# Mutating a minibinder against a bacterial SiaC family protein

The target is a bacterial SiaC family regulatory phosphoprotein domain-containing protein.

Target sequence: MNLFLIESSETTPQIRFDEEAHYLEIIGESYPENTAKFYNPLFDRITQYLATPGGKKLAVDLLLAYFNSSSLKVFMNLFDLLNEAAKKGAAIEVNWYFEAGNDLSQEYGLEFKEDLDALRFSVLQKEG

Starting minibinder: DDDFIDRIFQNRELISQYTRDEIIRLAIEDLERNGFEPGSEDLEEALYIILRAIFKRDGIDIDQ

The predicted pose of the binder on its target:
Amino acid sequence: MNLFLIESSETTPQIRFDEEAHYLEIIGESYPENTAKFYNPLFDRITQYLATPGGKKLAVDLLLAYFNSSSLKVFMNLFDLLNEAAKKGAAIEVNWYFEAGNDLSQEYGLEFKEDLDALRFSVLQKEG
Amino acid sequence: DDDFIDRIFQNRELISQYTRDEIIRLAIEDLERNGFEPGSEDLEEALYIILRAIFKRDGIDIDQ
């Protein structure tokens, strides 16, 4: 179907990609033992989605309490991918949420935002 | 789990126990252990992001 769902684990976030709703969310903590194995299926689905006529719109919510350096590379690649799609006219919005007191997550979001020139990217405090 | 960046993410106050040079070295070692090729553009980009996130809050300018 058009729903890609991975339940959270101790080391990996919950991922919900609902293509019919044009919505992707990634929530939790990310330090997978095999980063490529965990994330490659998601990237394959996003790439295919963006190539369809319906792939001109996407809302993305991320709430990552913690992530390791291999996951950092994933997010850099994800946002570059979405930024390129936005340059081609796709209506993509990314919301990077951080919980109150998680200063480093907030700073990572601000650093991601600075490098993106087409993608709408907001750094937002999560309302409890 | 011995990754320095992971430890800092979990407890930012640990940053005060290290010099700037130590932080840079440890961050590079973490990235290399996590699949970044030594000397690659990908490693340098990730390092820059990490260091700016860490040091921007502390008021340390890493562009020099």

All structures and effects on binding described here are predicted by computation, and none has been measured.

## D3E

What does D3E, a slightly longer acid in the binder's first helix, do to the starting design? Predicted affinity increases, and this mutant becomes the template, the design on which further mutations are made.

Neither D3 nor E3 holds a steady contact with the target. Elsewhere, binder D30 gains a hydrogen bond to target S69, while binder F9 loses its packing against target Y66, F67 and L104. These mixed changes do not clearly explain the gain.

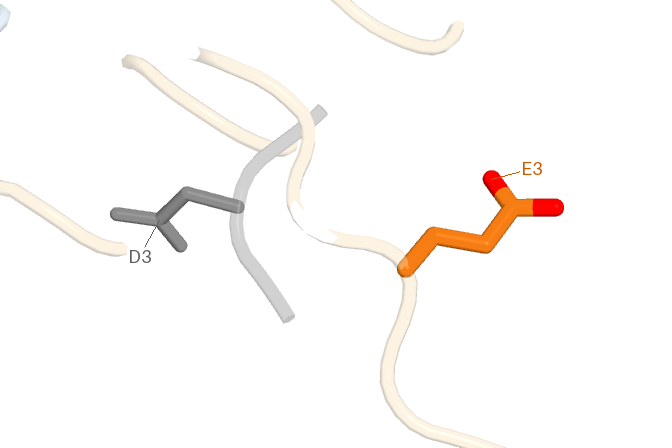
D3E, with the old binder laid onto the new pose and no target residue near enough to draw; close-ups show old side chains in gray, new ones in orange and target residues in blue. The close-ups each come from a single predicted structure, whose polar contacts are dashed; a bond that most other predictions lack is treated as absent in the text.

## D6I/I49R

How does the binder fare with D6I in helix 1 and I49R in helix 4? It is a far poorer predicted binder, with no reliable placement on the target, so the template is unchanged.

In the template, binder D6 rests against target Y66, and binder I49 lies on target M76, Y108 and F112. Arginine would bring a charge into that hydrophobic patch, which is a plausible cause. However, D6I also removes a polar group, and the two effects cannot be separated.

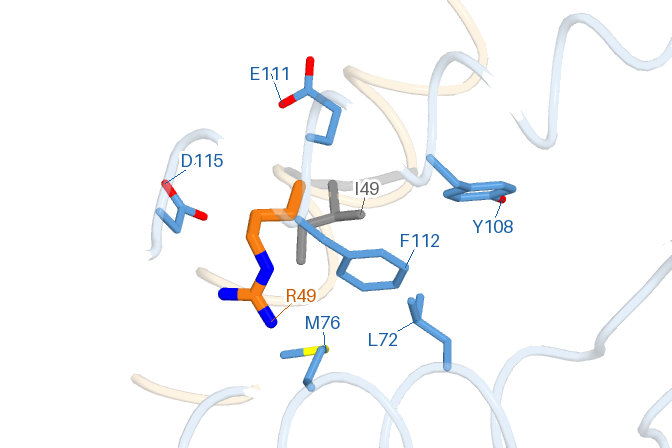
I49R laid onto the template's pose, with target L72, M76, Y108, E111, F112 and D115.

## A53K

What follows from A53K, in the binder's helix 4? Predicted affinity decreases sharply, and the mutation is dropped.

Binder A53 sits against target E107 and Y108, and the mutant has no dependable pose. Lysine might seem a natural partner for E107, but a site that fits a methyl group probably lacks room for so long a side chain.

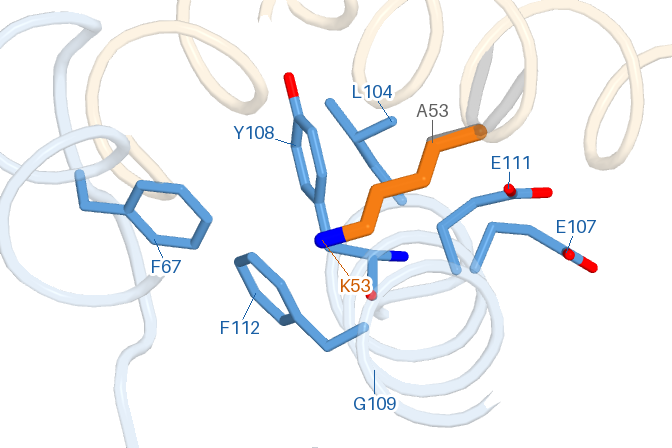
A53K laid onto the template's pose, among target residues including L104, E107, Y108 and E111.

## I50K

And I50K, which puts lysine in place of an isoleucine in helix 4? This mutant is a far better predicted binder and becomes the template, carrying D3E with it.

Binder I50 makes nonpolar contact with target L72 and Y108. K50 instead forms hydrogen bonds to target S69 and Y108. Both have hydroxyl groups, which isoleucine cannot satisfy. Lysine probably suits this spot because its carbon chain can lie along a nonpolar surface while its amino group reaches those polar partners.

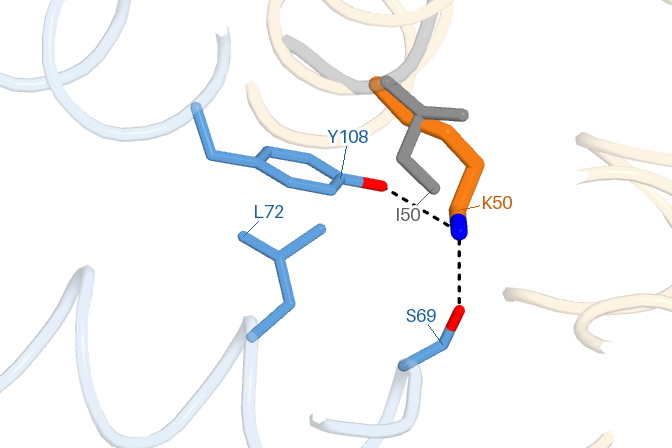
I50K with target S69, L72 and Y108.

## F36M

What happens with F36M, in the binder loop between helices 3 and 4? Predicted affinity decreases greatly, and F36 stays.

The ring of binder F36 lies against target K73 and M76, whereas the mutant cannot be placed with confidence. Methionine is hydrophobic too, but it is narrower and more flexible. The site seems to depend on the particular shape of phenylalanine.

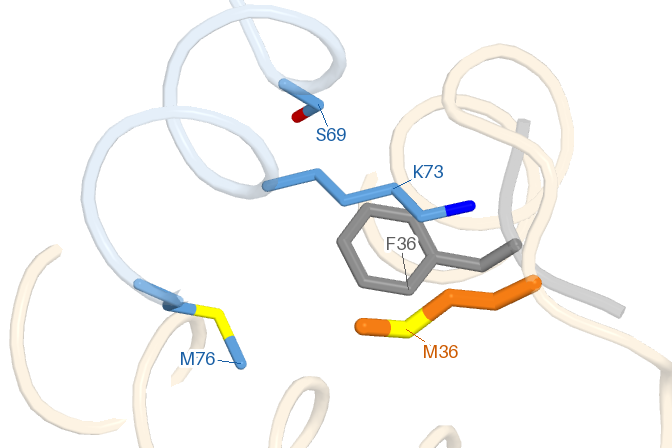
F36M laid onto the template's pose, with target S69, K73 and M76.

## A53R

How does A53R in helix 4 compare with the template? It is a much poorer predicted binder and is set aside.

As with lysine, no reliable pose emerges to replace the one in which binder A53 meets target E107 and Y108. Both results suggest that this close approach needs a small residue. Since both replacements are long and positive, though, size and charge are not tested separately.

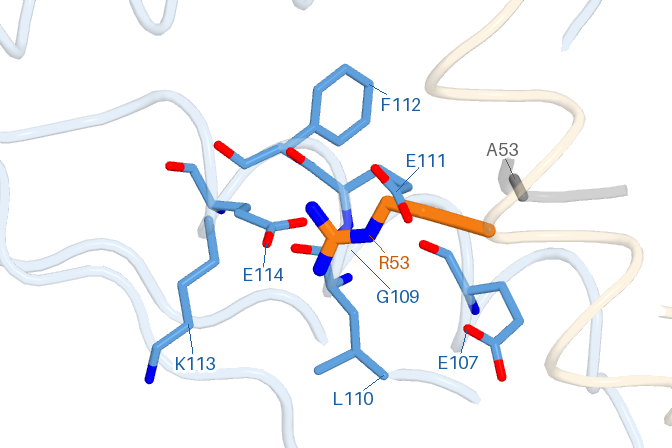
A53R laid onto the template's pose, with target residues including E107, E111, F112 and E114.

## E3Y/R52V

What comes of pairing E3Y in helix 1 with R52V in helix 4? Predicted affinity decreases, so neither mutation is kept.

Binder E3 only grazes target Y31, and Y3 finds no lasting contact. Binder R52 lies against target E111 and forms salt bridges with E111 and E114. V52 still touches E111 but cannot pair with either charge, and binder I49 also loses contact with target F112. The missing salt bridges are a likely cause, although E3Y may contribute.

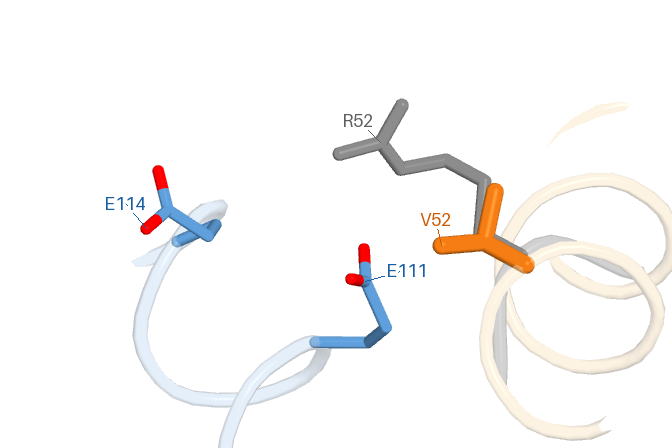
R52V with target E111 and E114.

## R52M

What does R52M do as a single mutation in helix 4? It makes a far poorer predicted binder, and the template keeps R52.

The salt bridges to target E111 and E114 disappear, binder M52 has no stable contact, and the binder shifts on the target. Methionine offers much of arginine's length without its charge. Together with the valine mutant, this suggests that a positive group here helps hold helix 4 in position.

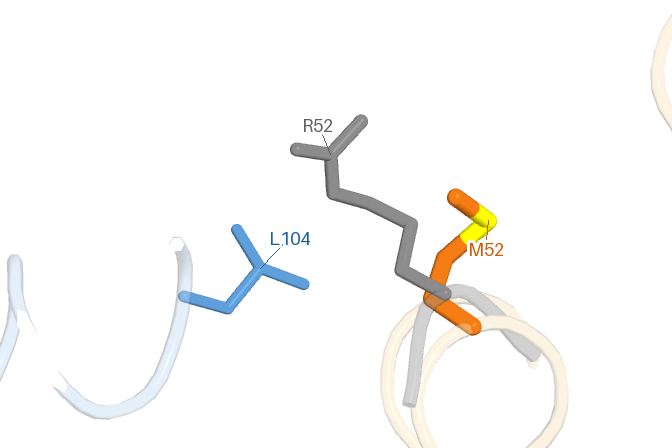
R52M, with the old binder laid onto the new pose and target L104 drawn.

## G35W/K56H

What is the effect of G35W, in the loop after helix 3, together with K56H in helix 4? Predicted affinity decreases steeply, and both mutations are discarded.

In the template, the backbone of binder G35 hydrogen-bonds to target K73. Binder K56 lies along target E107 and forms salt bridges with E111 and E114. The mutant has no trustworthy pose. Tryptophan may distort a turn that relies on glycine's flexibility, while histidine is shorter than lysine and mostly uncharged at neutral pH. Either could be responsible.

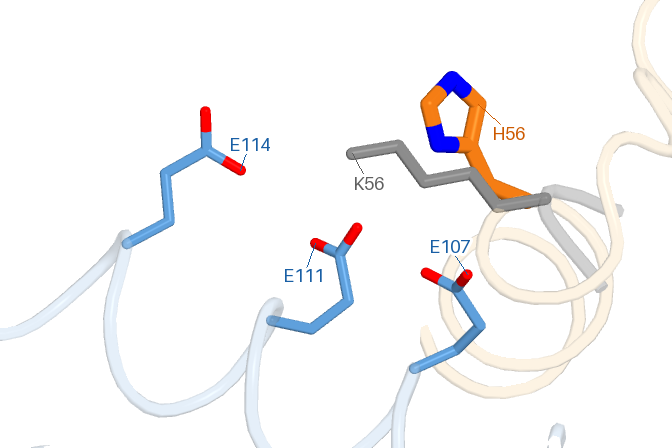
K56H laid onto the template's pose, with target E107, E111 and E114.

## S40T/E45R

How about S40T, in the loop before helix 4, combined with E45R in that helix? The result is a better predicted binder, and both mutations join D3E and I50K in the template.

Binder position 40 has no steady contact as serine or threonine. Binder E45 touches target M76, and in the starting design its negative charge sits close to target D80 and D115. R45 keeps the M76 contact and forms salt bridges with both aspartates, while binder I49 gains contact with D115. Turning repulsion into attraction is the likely explanation, though no mutant isolates E45R.

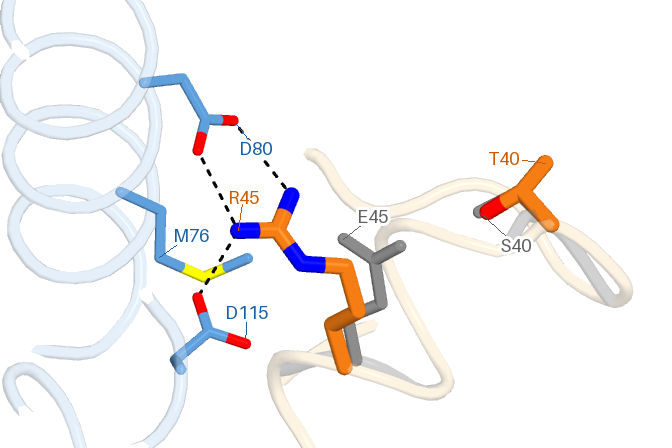
E45R and S40T, with target M76, D80 and D115.

## Y18F

What changes with Y18F, which removes a hydroxyl group from a binder loop? Predicted affinity stays about the same, and the template keeps Y18.

Neither ring makes steady contact with the target, so the hydroxyl has no evident role at the interface. A salt bridge appears between binder R12 and target D103, without a noticeable benefit.

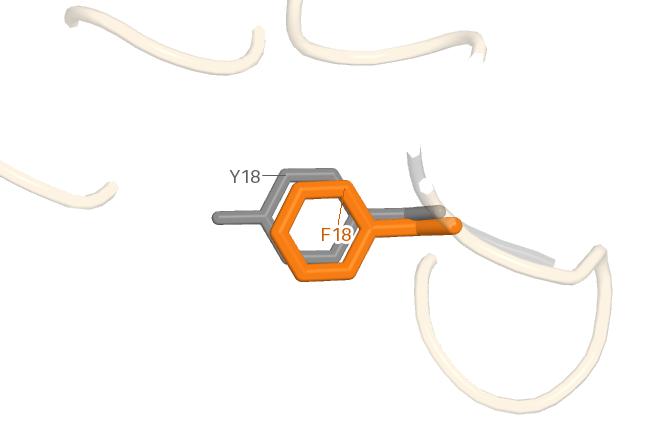
Y18F, with no target residue near enough to draw.

## R57M

Where does R57M, late in helix 4, leave the design? Predicted affinity decreases, and R57 is retained.

Binder M57 touches target D103 and L104, just as R57 does. Binder R12 even gains a salt bridge to D103, and binder K50 gains packing against target Y108, so the contacts do not account for the decline. Arginine may simply suit this acidic neighborhood better: it pairs with D103 in the starting design, though not in the current template.

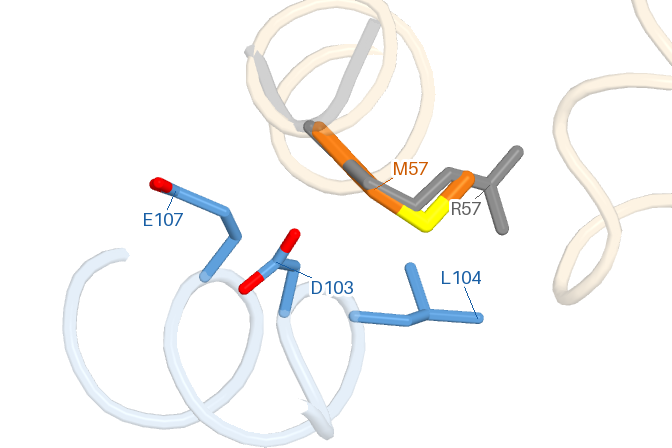
R57M with target D103, L104 and E107.

## D42E/K56R

What do D42E and K56R, two charge-preserving mutations in helix 4, do together? They leave predicted affinity essentially unchanged and are not carried forward.

Binder D42 just brushes target M76, while the longer E42 reaches target K73 and forms a salt bridge. Binder R56 keeps lysine's contact with target E107 and its salt bridge to E111, and adds one to E114. Meanwhile, binder K50 loses its hydrogen bond to target Y108. The gains and the loss may cancel, or the new pairs may be worth little.

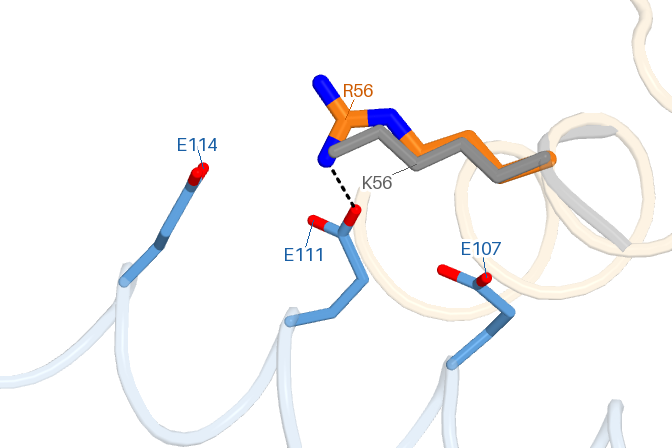
K56R with target E107, E111 and E114.

## K56R/R57M

What if K56R is combined with its helix 4 neighbor R57M? The mutant is a poorer predicted binder, so the template stands.

Binder R56 reproduces lysine's contacts with target E107 and E111, and binder M57 still meets target D103 and L104. Binder R12 again pairs with D103. The contacts reveal little, but R57M also lowers predicted affinity alone, making it the likelier cause.

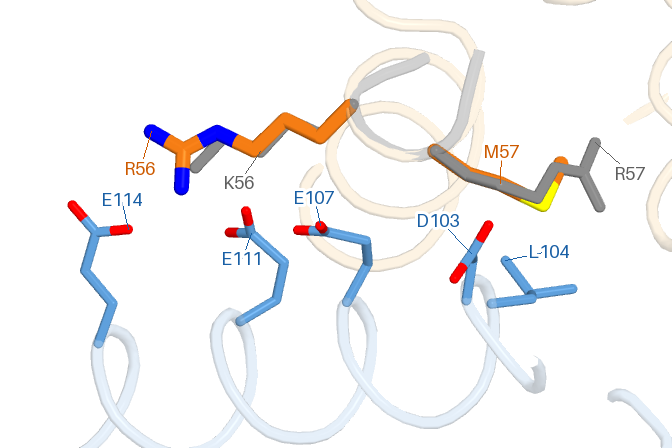
R57M and K56R, with target D103, L104, E107, E111 and E114.

## D42E

What does D42E in helix 4 do by itself? Predicted affinity is about level with the template's, and D42 remains.

Binder E42 again trades a glancing touch on target M76 for packing and a salt bridge with target K73. Binder K50 also gains packing against target Y108. A new salt bridge need not help, perhaps because both charges are already well accommodated by water.

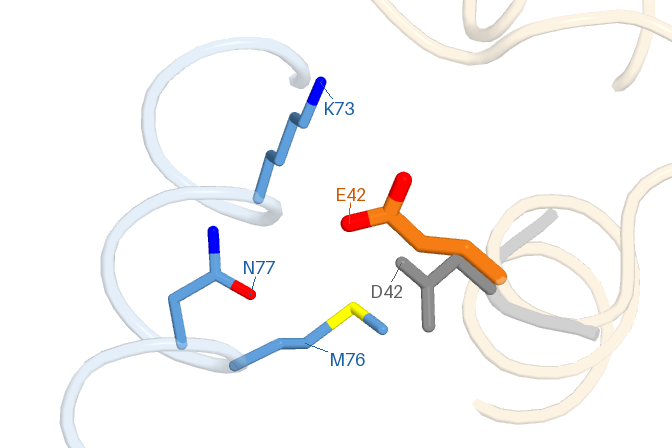
D42E with target K73, M76 and N77.

## R12K

How does the design respond to R12K, in the binder's helix 2? There is no real change in predicted affinity, and the mutation is not adopted.

Binder R12 only skims target D103, and K12 makes no lasting contact. This position appears peripheral, which fits the R12 salt bridge turning up in other mutants that do not improve.

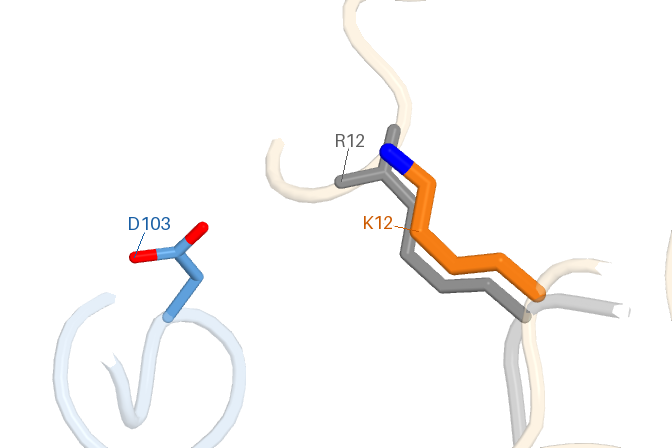
R12K with target D103.

## F36W

What does F36W, a larger ring in the loop after helix 3, bring? Predicted affinity decreases, and the template keeps F36.

Binder W36 retains contact with target K73 and M76, reaches L72, and hydrogen-bonds to the backbone of target S69. Binder R12 also pairs with target D103, and binder K56 settles against target E111. However, binder I49 loses contact with target D115, and binder K50 loses its hydrogen bond to target Y108. The bulkier ring may disturb helix 4 enough to outweigh these gains. As with methionine, the fit seems specific to phenylalanine.

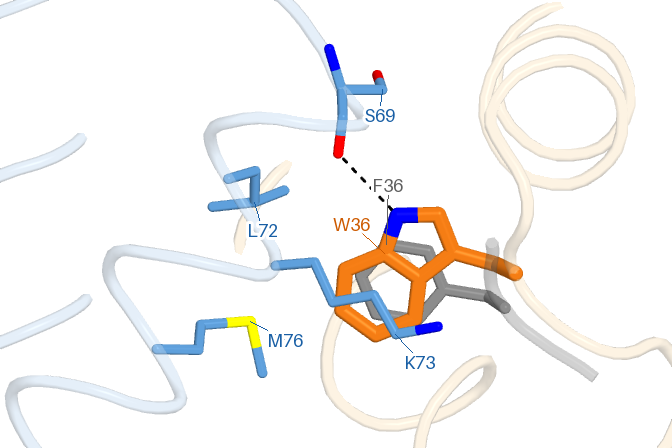
F36W with target S69, L72, K73 and M76.

## What this target wants from a binder

The best design is D3E/S40T/E45R/I50K, a far better predicted binder than the starting design, with a confidently modelled interface.

Final minibinder: DDEFIDRIFQNRELISQYTRDEIIRLAIEDLERNGFEPGTEDLERALYIKLRAIFKRDGIDIDQ

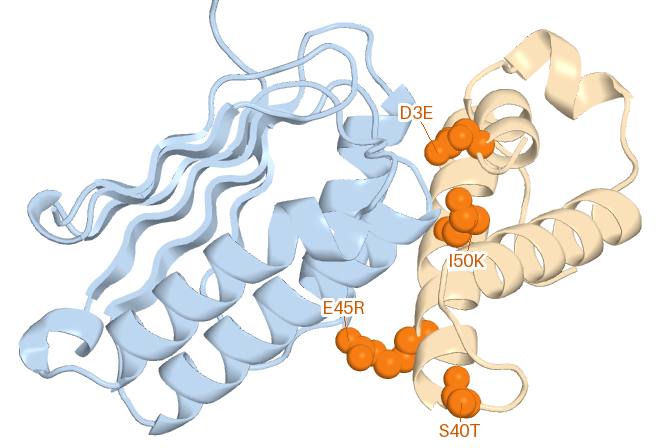
The final complex, with the target in pale blue, the binder in pale orange and side chains that differ from the start as orange spheres.

The predictions favor a binder whose helix 4 has a nonpolar center flanked by positive charges. At the center, binder A46 and I49 cover target M76, with I49 extending to Y108 and F112, and small A53 fits against target E107 and Y108. Binder position 50 favors lysine, which touches target L72 while hydrogen-bonding to S69 and Y108.

Around this center, the favored residues face the target's acids: binder R45 meets D80 and D115, R52 meets E111 and E114, K56 meets E111, and R57 lies beside D103. Arginine also appears tolerated at position 56.

Outside helix 4, the predictions favor phenylalanine at binder position 36, against target K73 and M76, with neighboring G35 offering its backbone to K73. Binder D30 and N34 meet target S69. In helix 1 of the final model, binder E3 contacts target Y31 and N68, while D6, R7 and Q10 gather around target Y66.

The predictions argue against long basic residues at binder position 53, nonpolar replacements at 52 or 57, and methionine or tryptophan at 36. A charge at 49 and an acid at 45 are probably best avoided too, though that evidence comes from paired mutations.